# Side-chain changes at a nanobody interface with an immunity protein 63 domain

The surface covered by this nanobody is largely helical, combining aromatic and aliphatic side chains with charged ones, and is bordered by loops and strands. It belongs to an immunity protein 63 domain-containing protein from Chryseotalea sp. WA131a.

Target sequence: MPTLNPDDLQKRLVTKLRKVNGDIELLPEINHSNDFAKPFIELDGHGYNYVCRERGEEIFRKMPFDIDELLYEVFDNLTFEMATKWEVQNRKENEDFRLQLFAKQVDLMTTINADFGQRINNKLQRILKFQPLTS

Starting nanobody (VHH, 118 residues): QVQLVESGGGLVQPGGSLRLSCAASGFKFSVYVVNWYRQVPGQGLEWVTSILRDGITSYADSVKGRFTVSRDNPKSTVSLQMNSLKPEDTGVYYCMAFSNRGGLIEHWGQGTQVTVSS

Modelled complex:
């Protein structure tokens, strides 16, 4: 029920991002909303909110149950961004691009937290199995 | 309704130029990576170029220096400027939007024909 205060939450975010040498500018701001499609965190009486807005529209809002779920959602997004940038710059032209992208994201999430790595890998392997890339 | 529509294809002589457009409706491009692929008859899809949400681009070796991709997130459009076209560039060009927002999301357009012939 109680959320971490903003300073403690910020420390948790920085600590995890440093494990993957991520750019600090990738981190969501806490209690400082925007309308230009950078996800941010709101702490309110209902708990944690992980929000993305652009041009007057709410692109997504996730309401993680606790701090561990908030961190999972944040780093799912951040490692996807990092893995996508890496994959586009290292693309194998004759391969389903998702193979390298997902493997990279799993590596990043695992480095951040072993349970995050296992969870994201299970999700991504199901996607590869049941949603093949259209040709 | 979610829709991607490519436009701007046509017949052009070798050495000519075309500008393709990909317009989205029913969703926002801003959180998507956008890819261009092309289909040559009798061959599989060939990746052409990608543009990330922040404007970083990547190109297949066969089009590097000749093609330029750009995006306009407020207008939900991506453009592909194709210069110095060759007969080998002939094919159906598809845009595809990709994101991992609560699961893999892929939106494909219906394609636009580009024919480079003397």

Numbering runs sequentially along each chain and follows no antibody scheme. All structures and effects on binding described here come from computation, not from experiment. Each step makes one change to the baseline, the best design up to that point.

## Step 1: glycine 102 to tryptophan

With glycine 102 changed to tryptophan, predicted recognition of the target is about equal to that of the baseline. This CDR3 glycine has no persistent partner, whereas the indole reaches target Phe60. The added aromatic contact brings no evident benefit, and glycine stays.

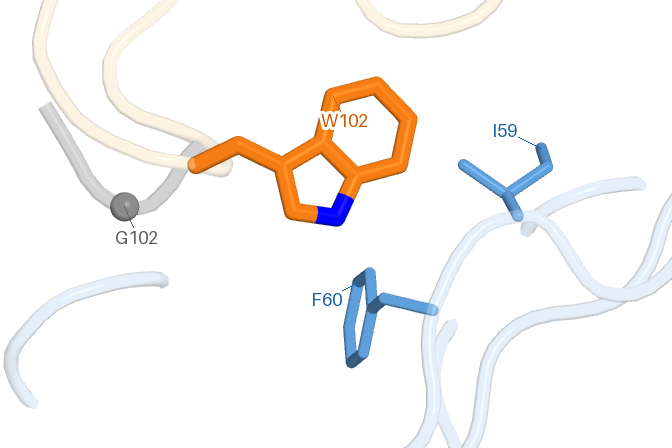
Glycine 102 to tryptophan, with the old residue in gray, the new side chain in orange and target Ile59 and Phe60 in blue. Here and below, any dashes link polar atoms that lie close in one sampled model; the text counts only contacts that most of the models share.

## Step 2: phenylalanine 98 to leucine

If phenylalanine 98 is changed to leucine, the target is expected to find the binder an essentially unchanged partner. The CDR3 ring lies among target Phe80, Phe97, Arg98, Leu101 and Phe102. Leucine retains only Phe80 and Phe97, but binder Val33 and Leu104 now meet target Thr84 and Phe80, respectively, which may compensate. The baseline keeps phenylalanine.

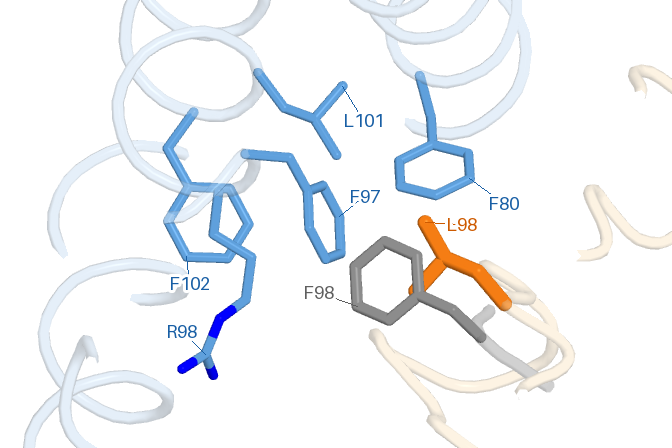
Phenylalanine 98 to leucine, with target Phe80, Phe97, Arg98, Leu101 and Phe102.

## Step 3: serine 50 to glycine

Serine 50 to glycine versus the baseline gives a large advantage in predicted binding to the baseline. In CDR2, serine rests against target Val88 and hydrogen-bonds to target Arg91. The variant cannot be placed reliably on the target, perhaps because glycine both removes the hydroxyl and loosens the backbone. Serine is retained.

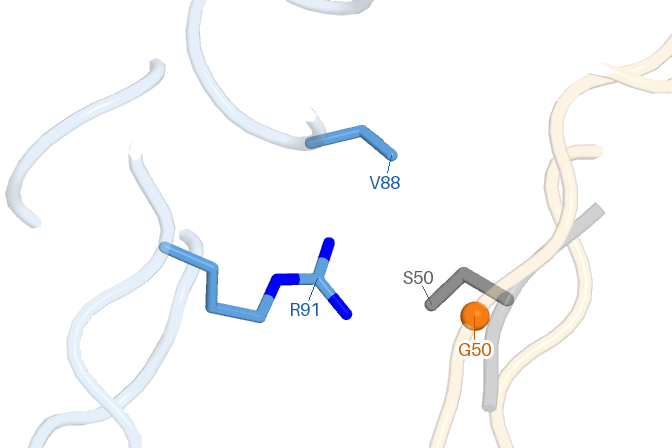
Serine 50 to glycine, with target Val88 and Arg91.

## Step 4: leucine 52 to arginine

The binder is changed from leucine 52 to arginine, and what follows for modelled binding is severe impairment. The CDR2 leucine lies against target Lys85 and Val88, while the variant has no dependable bound arrangement. A positive charge plausibly suits neither the lysine nor the nonpolar valine. The change is discarded.

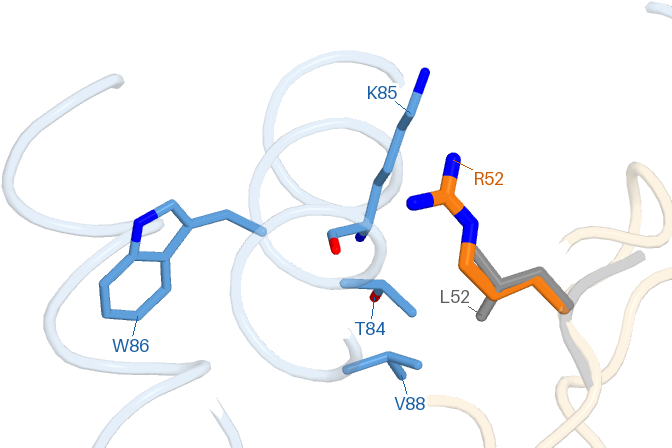
Leucine 52 to arginine, laid onto the earlier design's pose, with target Thr84, Lys85, Trp86 and Val88.

## Step 5: leucine 52 to phenylalanine

For the complex, leucine 52 to phenylalanine is predicted to be a strongly affinity-reducing change. Again no trustworthy placement emerges to compare with leucine's contacts at target Lys85 and Val88. Since phenylalanine is also hydrophobic, the site probably selects for size and shape. Leucine remains.

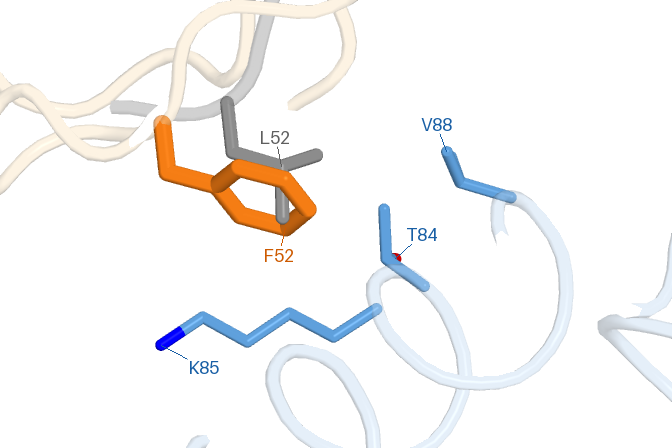
Leucine 52 to phenylalanine, with target Thr84, Lys85 and Val88.

## Step 6: asparagine 100 to glutamine

In the asparagine 100 to glutamine variant, computed recognition roughly matches the baseline. Either amide at this CDR3 position touches target Phe80, which binder Leu104 also reaches in the variant. The extra methylene appears tolerated, but it is not adopted.

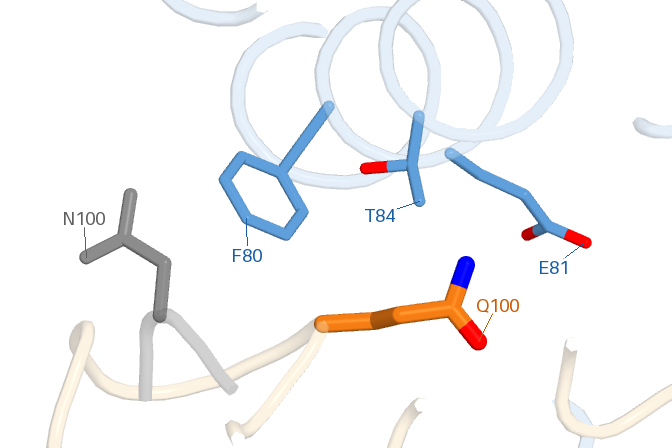
Asparagine 100 to glutamine, with the old binder laid onto the new pose beside target Phe80, Glu81 and Thr84.

## Step 7: phenylalanine 98 to serine

If phenylalanine 98 to serine is engineered into the binder, the target is predicted to find it a looser partner. Serine sustains none of the ring's contacts around target Phe80, Phe97 and Leu101. It is presumably too short and polar to cover this hydrophobic patch, and the baseline stands.

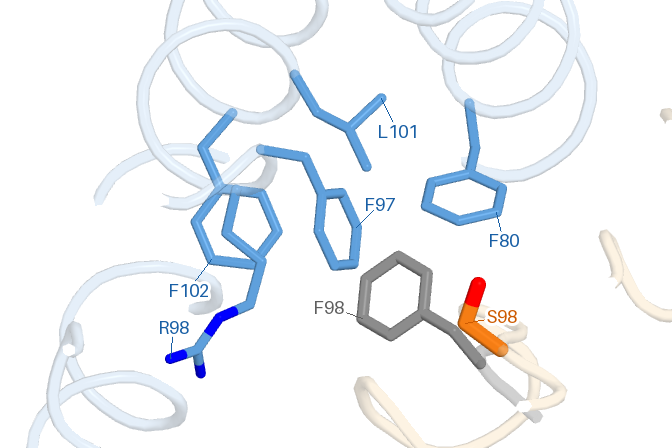
Phenylalanine 98 to serine, with target Phe80, Phe97, Arg98, Leu101 and Phe102.

## Step 8: phenylalanine 98 to glutamate

When phenylalanine 98 to glutamate is set against the baseline, the advantage in modelled binding goes to the baseline. Of the ring's partners, glutamate keeps only target Phe97, adding a salt bridge to target Arg91.

The binder shifts: its Tyr37 hydrogen-bonds to target Arg91, and its Ala60 and Trp47 backbone engage target Glu93. Meanwhile binder Ile56 leaves target Lys85, and binder Leu104 leaves target Ile127. The new interactions apparently cannot repay the lost hydrophobic burial, so phenylalanine stays.

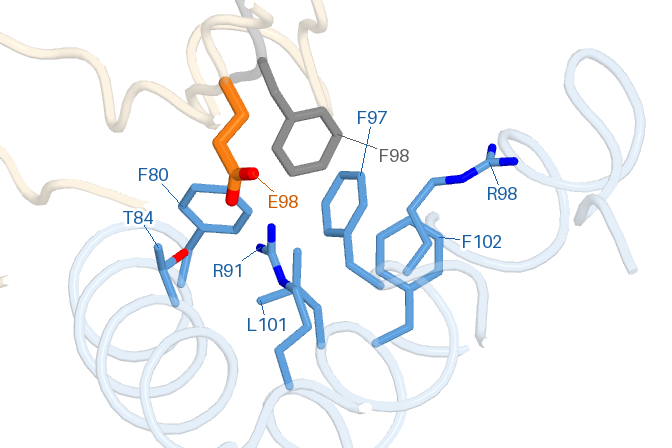
Phenylalanine 98 to glutamate, with target residues including Phe80, Arg91 and Phe97.

## Step 9: lysine 28 to threonine

Changing lysine 28 to threonine is followed by an enhancement of predicted binding. The CDR1 lysine forms a salt bridge with target Glu57 but sits near the positive target Arg55. Threonine instead touches target Ala37 and Glu54, hydrogen-bonding to the latter as binder Ser30 loses its own bond there. Binder Leu104 also gains target Phe80.

Direct engagement of target Glu54 from position 28 may account for the benefit. This variant becomes the baseline.

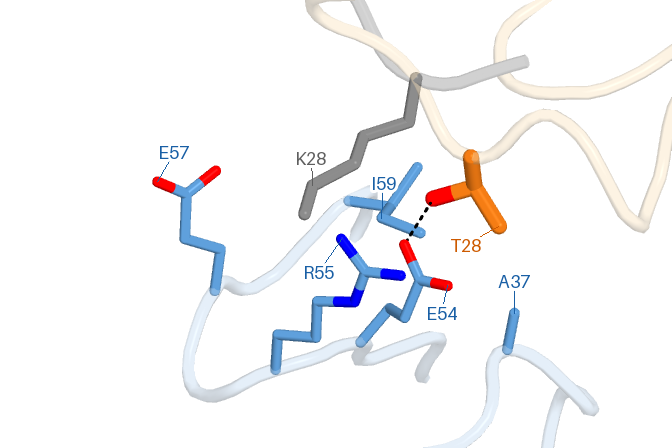
Lysine 28 to threonine, with target Ala37, Glu54, Arg55, Glu57 and Ile59.

## Step 10: phenylalanine 98 to alanine

Phenylalanine 98 to alanine is computed to be an affinity-reducing change. Contacts with target Phe80, Phe97, Arg98 and Leu101 disappear, as does a hydrogen bond from binder Arg101 to the backbone of target Ala37. Nonpolar character seems insufficient here without bulk, and the change is dropped.

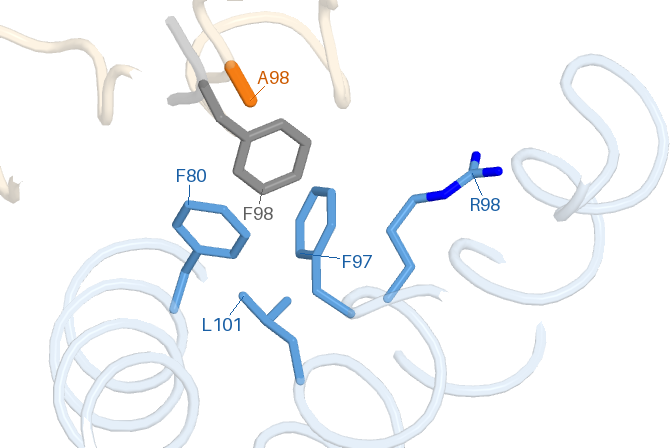
Phenylalanine 98 to alanine, with target Phe80, Phe97, Arg98 and Leu101.

## Step 11: serine 58 to histidine

In the serine 58 to histidine variant, predicted recognition is far poorer than in the baseline. The CDR2 serine touches target Val88 and hydrogen-bonds to its backbone. Histidine lies against target Val88 and Gln89 without that bond, a likely source of the penalty. Elsewhere, binder Ser30 regains target Glu54, and binder Arg101 exchanges target Ala37 for Phe60. The baseline is unchanged.

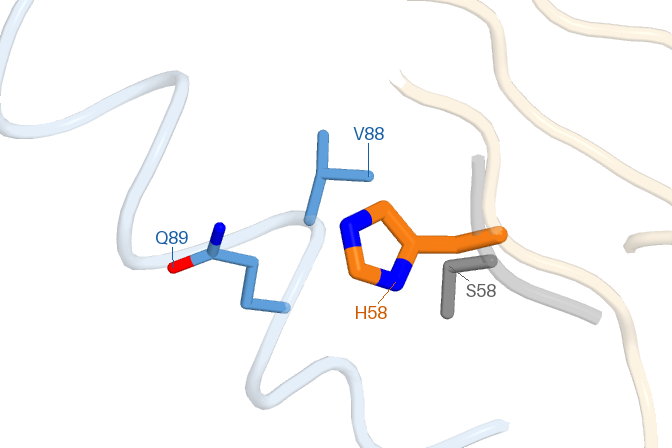
Serine 58 to histidine, with target Val88 and Gln89.

## Step 12: threonine 28 to serine

With threonine 28 changed to serine, the target is expected to find the binder neither a tighter nor a looser partner. Serine preserves the hydrogen bond to target Glu54, while its packing moves from target Ala37 and Glu54 to Ile59. Binder Ser30 also bonds to target Glu54, and binder Arg101 meets target Phe60. The methyl group seems dispensable, although threonine is carried forward.

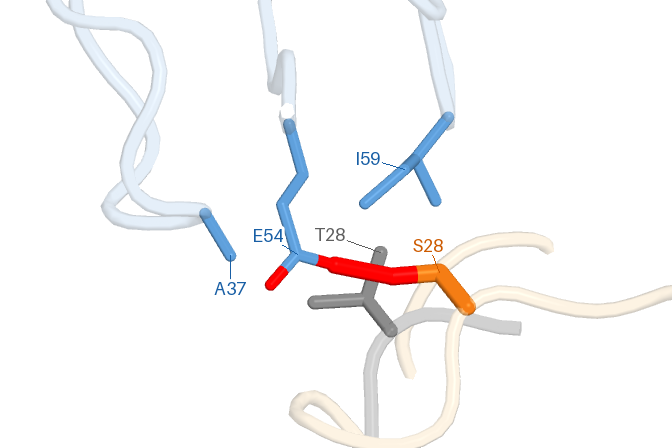
Threonine 28 to serine, with target Ala37, Glu54 and Ile59.

## Step 13: isoleucine 56 to leucine

Isoleucine 56 to leucine versus the baseline is effectively a tie in computed binding. Both isomers lean on target Lys85 from CDR2, and leucine additionally reaches target Gln89. The branching pattern appears to matter little, and isoleucine is kept.

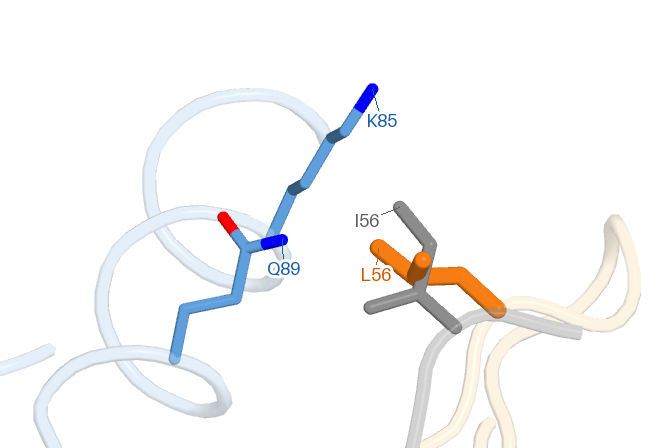
Isoleucine 56 to leucine, with target Lys85 and Gln89.

## Step 14: valine 31 to isoleucine

The binder is changed from valine 31 to isoleucine, with no net effect on predicted binding. The larger CDR1 side chain trades target Ala37 for Ile59, and the hydrogen bond to target Glu54 passes from binder Thr28 to Ser30. These exchanges may simply cancel. Valine remains.

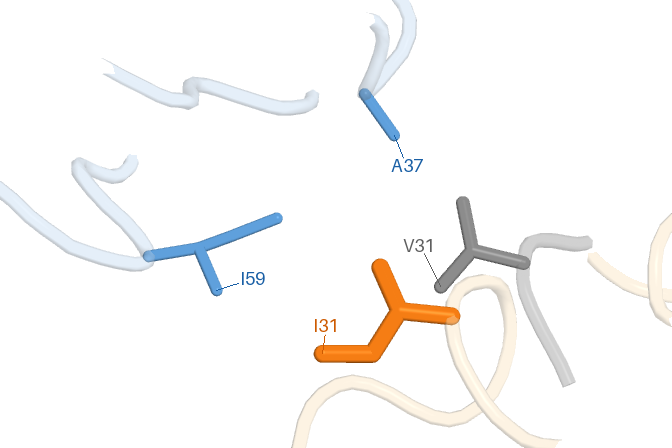
Valine 31 to isoleucine, with target Ala37 and Ile59.

## Step 15: serine 58 to asparagine

In the modelled complex, serine 58 to asparagine is an affinity-enhancing change. Like serine, asparagine touches target Val88 and bonds to its backbone. Binder Arg101 gains target Ile59 but loses its bond to target Ala37, and binder Asn35 loses its bond to target Arg91. These contacts do not readily explain the gain. Asparagine enters the baseline.

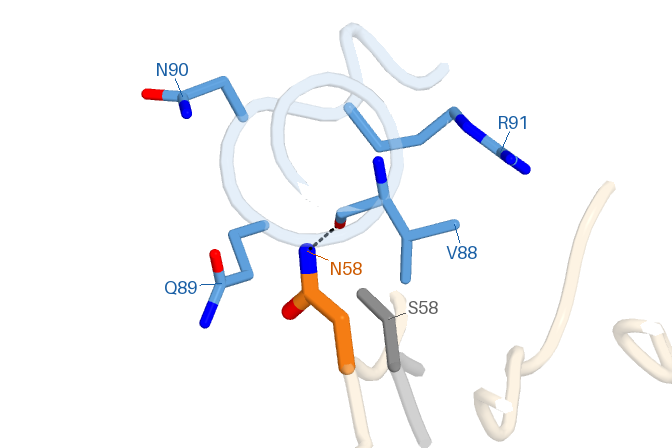
Serine 58 to asparagine, with target Val88, Gln89, Asn90 and Arg91.

## Step 16: asparagine 58 to leucine

In the asparagine 58 to leucine variant, computed recognition falls far below the baseline. Leucine is similar in size and still touches target Val88, but its side chain cannot hydrogen-bond. Binder Ser50 and Leu52 also lose contact with target Val88 and Lys85, respectively. Together with the histidine result, this suggests that the bond to the target backbone steadies CDR2. Asparagine is retained.

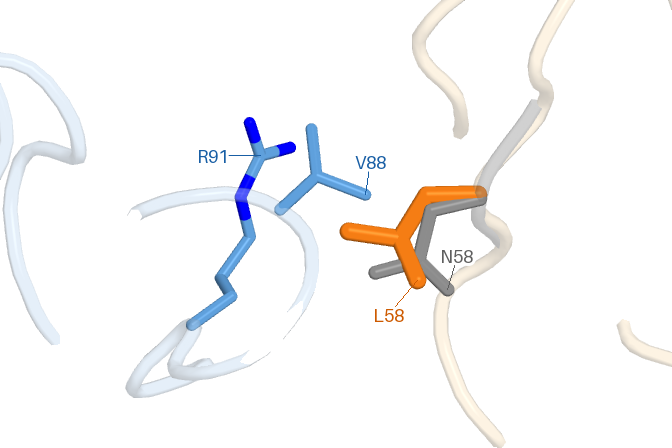
Asparagine 58 to leucine, with the old binder laid onto the new pose beside target Val88 and Arg91.

## Step 17: leucine 104 to tyrosine

If leucine 104 to tyrosine is introduced, the target is predicted to find the binder a much tighter partner. In the baseline this CDR3 leucine reaches only target Phe80, whereas tyrosine spans target Phe80, Phe102 and Ile127. The broad ring probably fills this aromatic-rich surface more completely.

Binder framework residues Leu45 and Tyr94 also meet target Ser135, and binder Arg101 leaves target Ile59 to regain its bond to target Ala37. The variant is the new baseline.

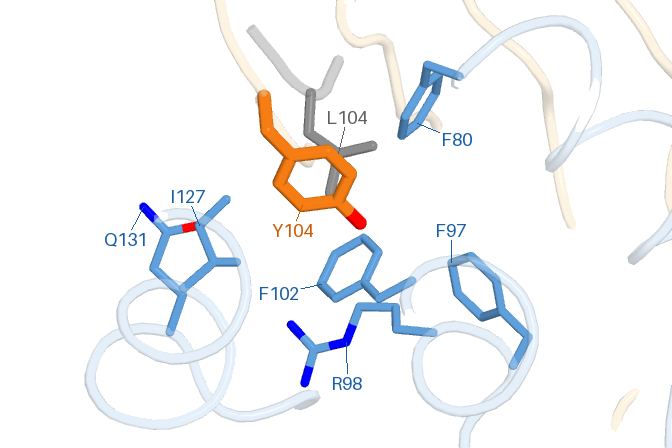
Leucine 104 to tyrosine, with target residues including Phe80, Phe102 and Ile127.

## Step 18: threonine 28 to arginine

Threonine 28 to arginine, compared with the baseline, gives neither design a clear advantage in predicted binding. Threonine here touches target Glu54 and Ile59. Arginine retains Ile59, forms salt bridges with target Glu54 and Glu57, and bonds to the Glu54 backbone. Proximity to target Arg55 and the cost of desolvating charges may offset these additions. Threonine stays.

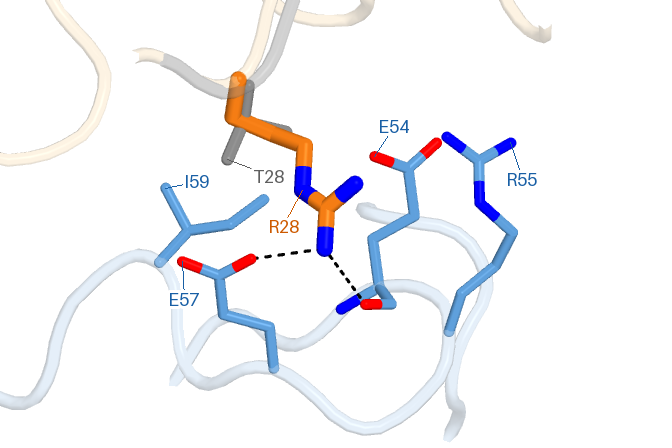
Threonine 28 to arginine, with target Glu54, Arg55, Glu57 and Ile59.

## The resulting design and the target's preferences

The best design combines lysine 28 to threonine, serine 58 to asparagine and leucine 104 to tyrosine. Its predicted binding is far better than that of the starting nanobody, and its interface is modelled with confidence.

Final sequence: QVQLVESGGGLVQPGGSLRLSCAASGFTFSVYVVNWYRQVPGQGLEWVTSILRDGITNYADSVKGRFTVSRDNPKSTVSLQMNSLKPEDTGVYYCMAFSNRGGYIEHWGQGTQVTVSS

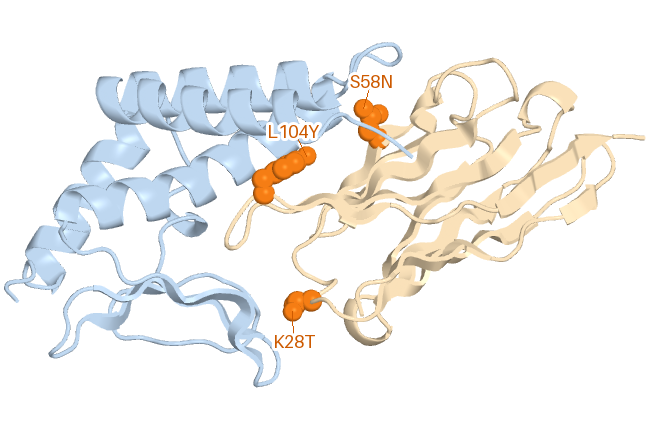
The whole final complex, with the target in pale blue, the binder in pale orange and the side chains that differ from the start as orange spheres.

The predictions favor substantial, largely hydrophobic CDR3 side chains over the helical patch around target Phe80, Phe97 and Phe102. Binder position 104 does much better with tyrosine than with leucine, and position 98 accepts phenylalanine or leucine.

Around target Val88, they favor a precise CDR2 fit: serine at binder position 50, leucine at 52, and at 58 a compact polar residue that bonds to the target backbone, with asparagine ahead of serine. Binder position 28 is more permissive, since threonine, serine and arginine all engage target Glu54 and fare similarly, while lysine trails threonine. The alternatives tried at binder positions 31, 56, 100 and 102 make little difference, even when they add contacts.

The changes to avoid, according to these predictions, are small or acidic residues at binder position 98, glycine at 50, arginine or phenylalanine at 52, and side chains at 58 that give up the hydrogen bond to the backbone of target Val88.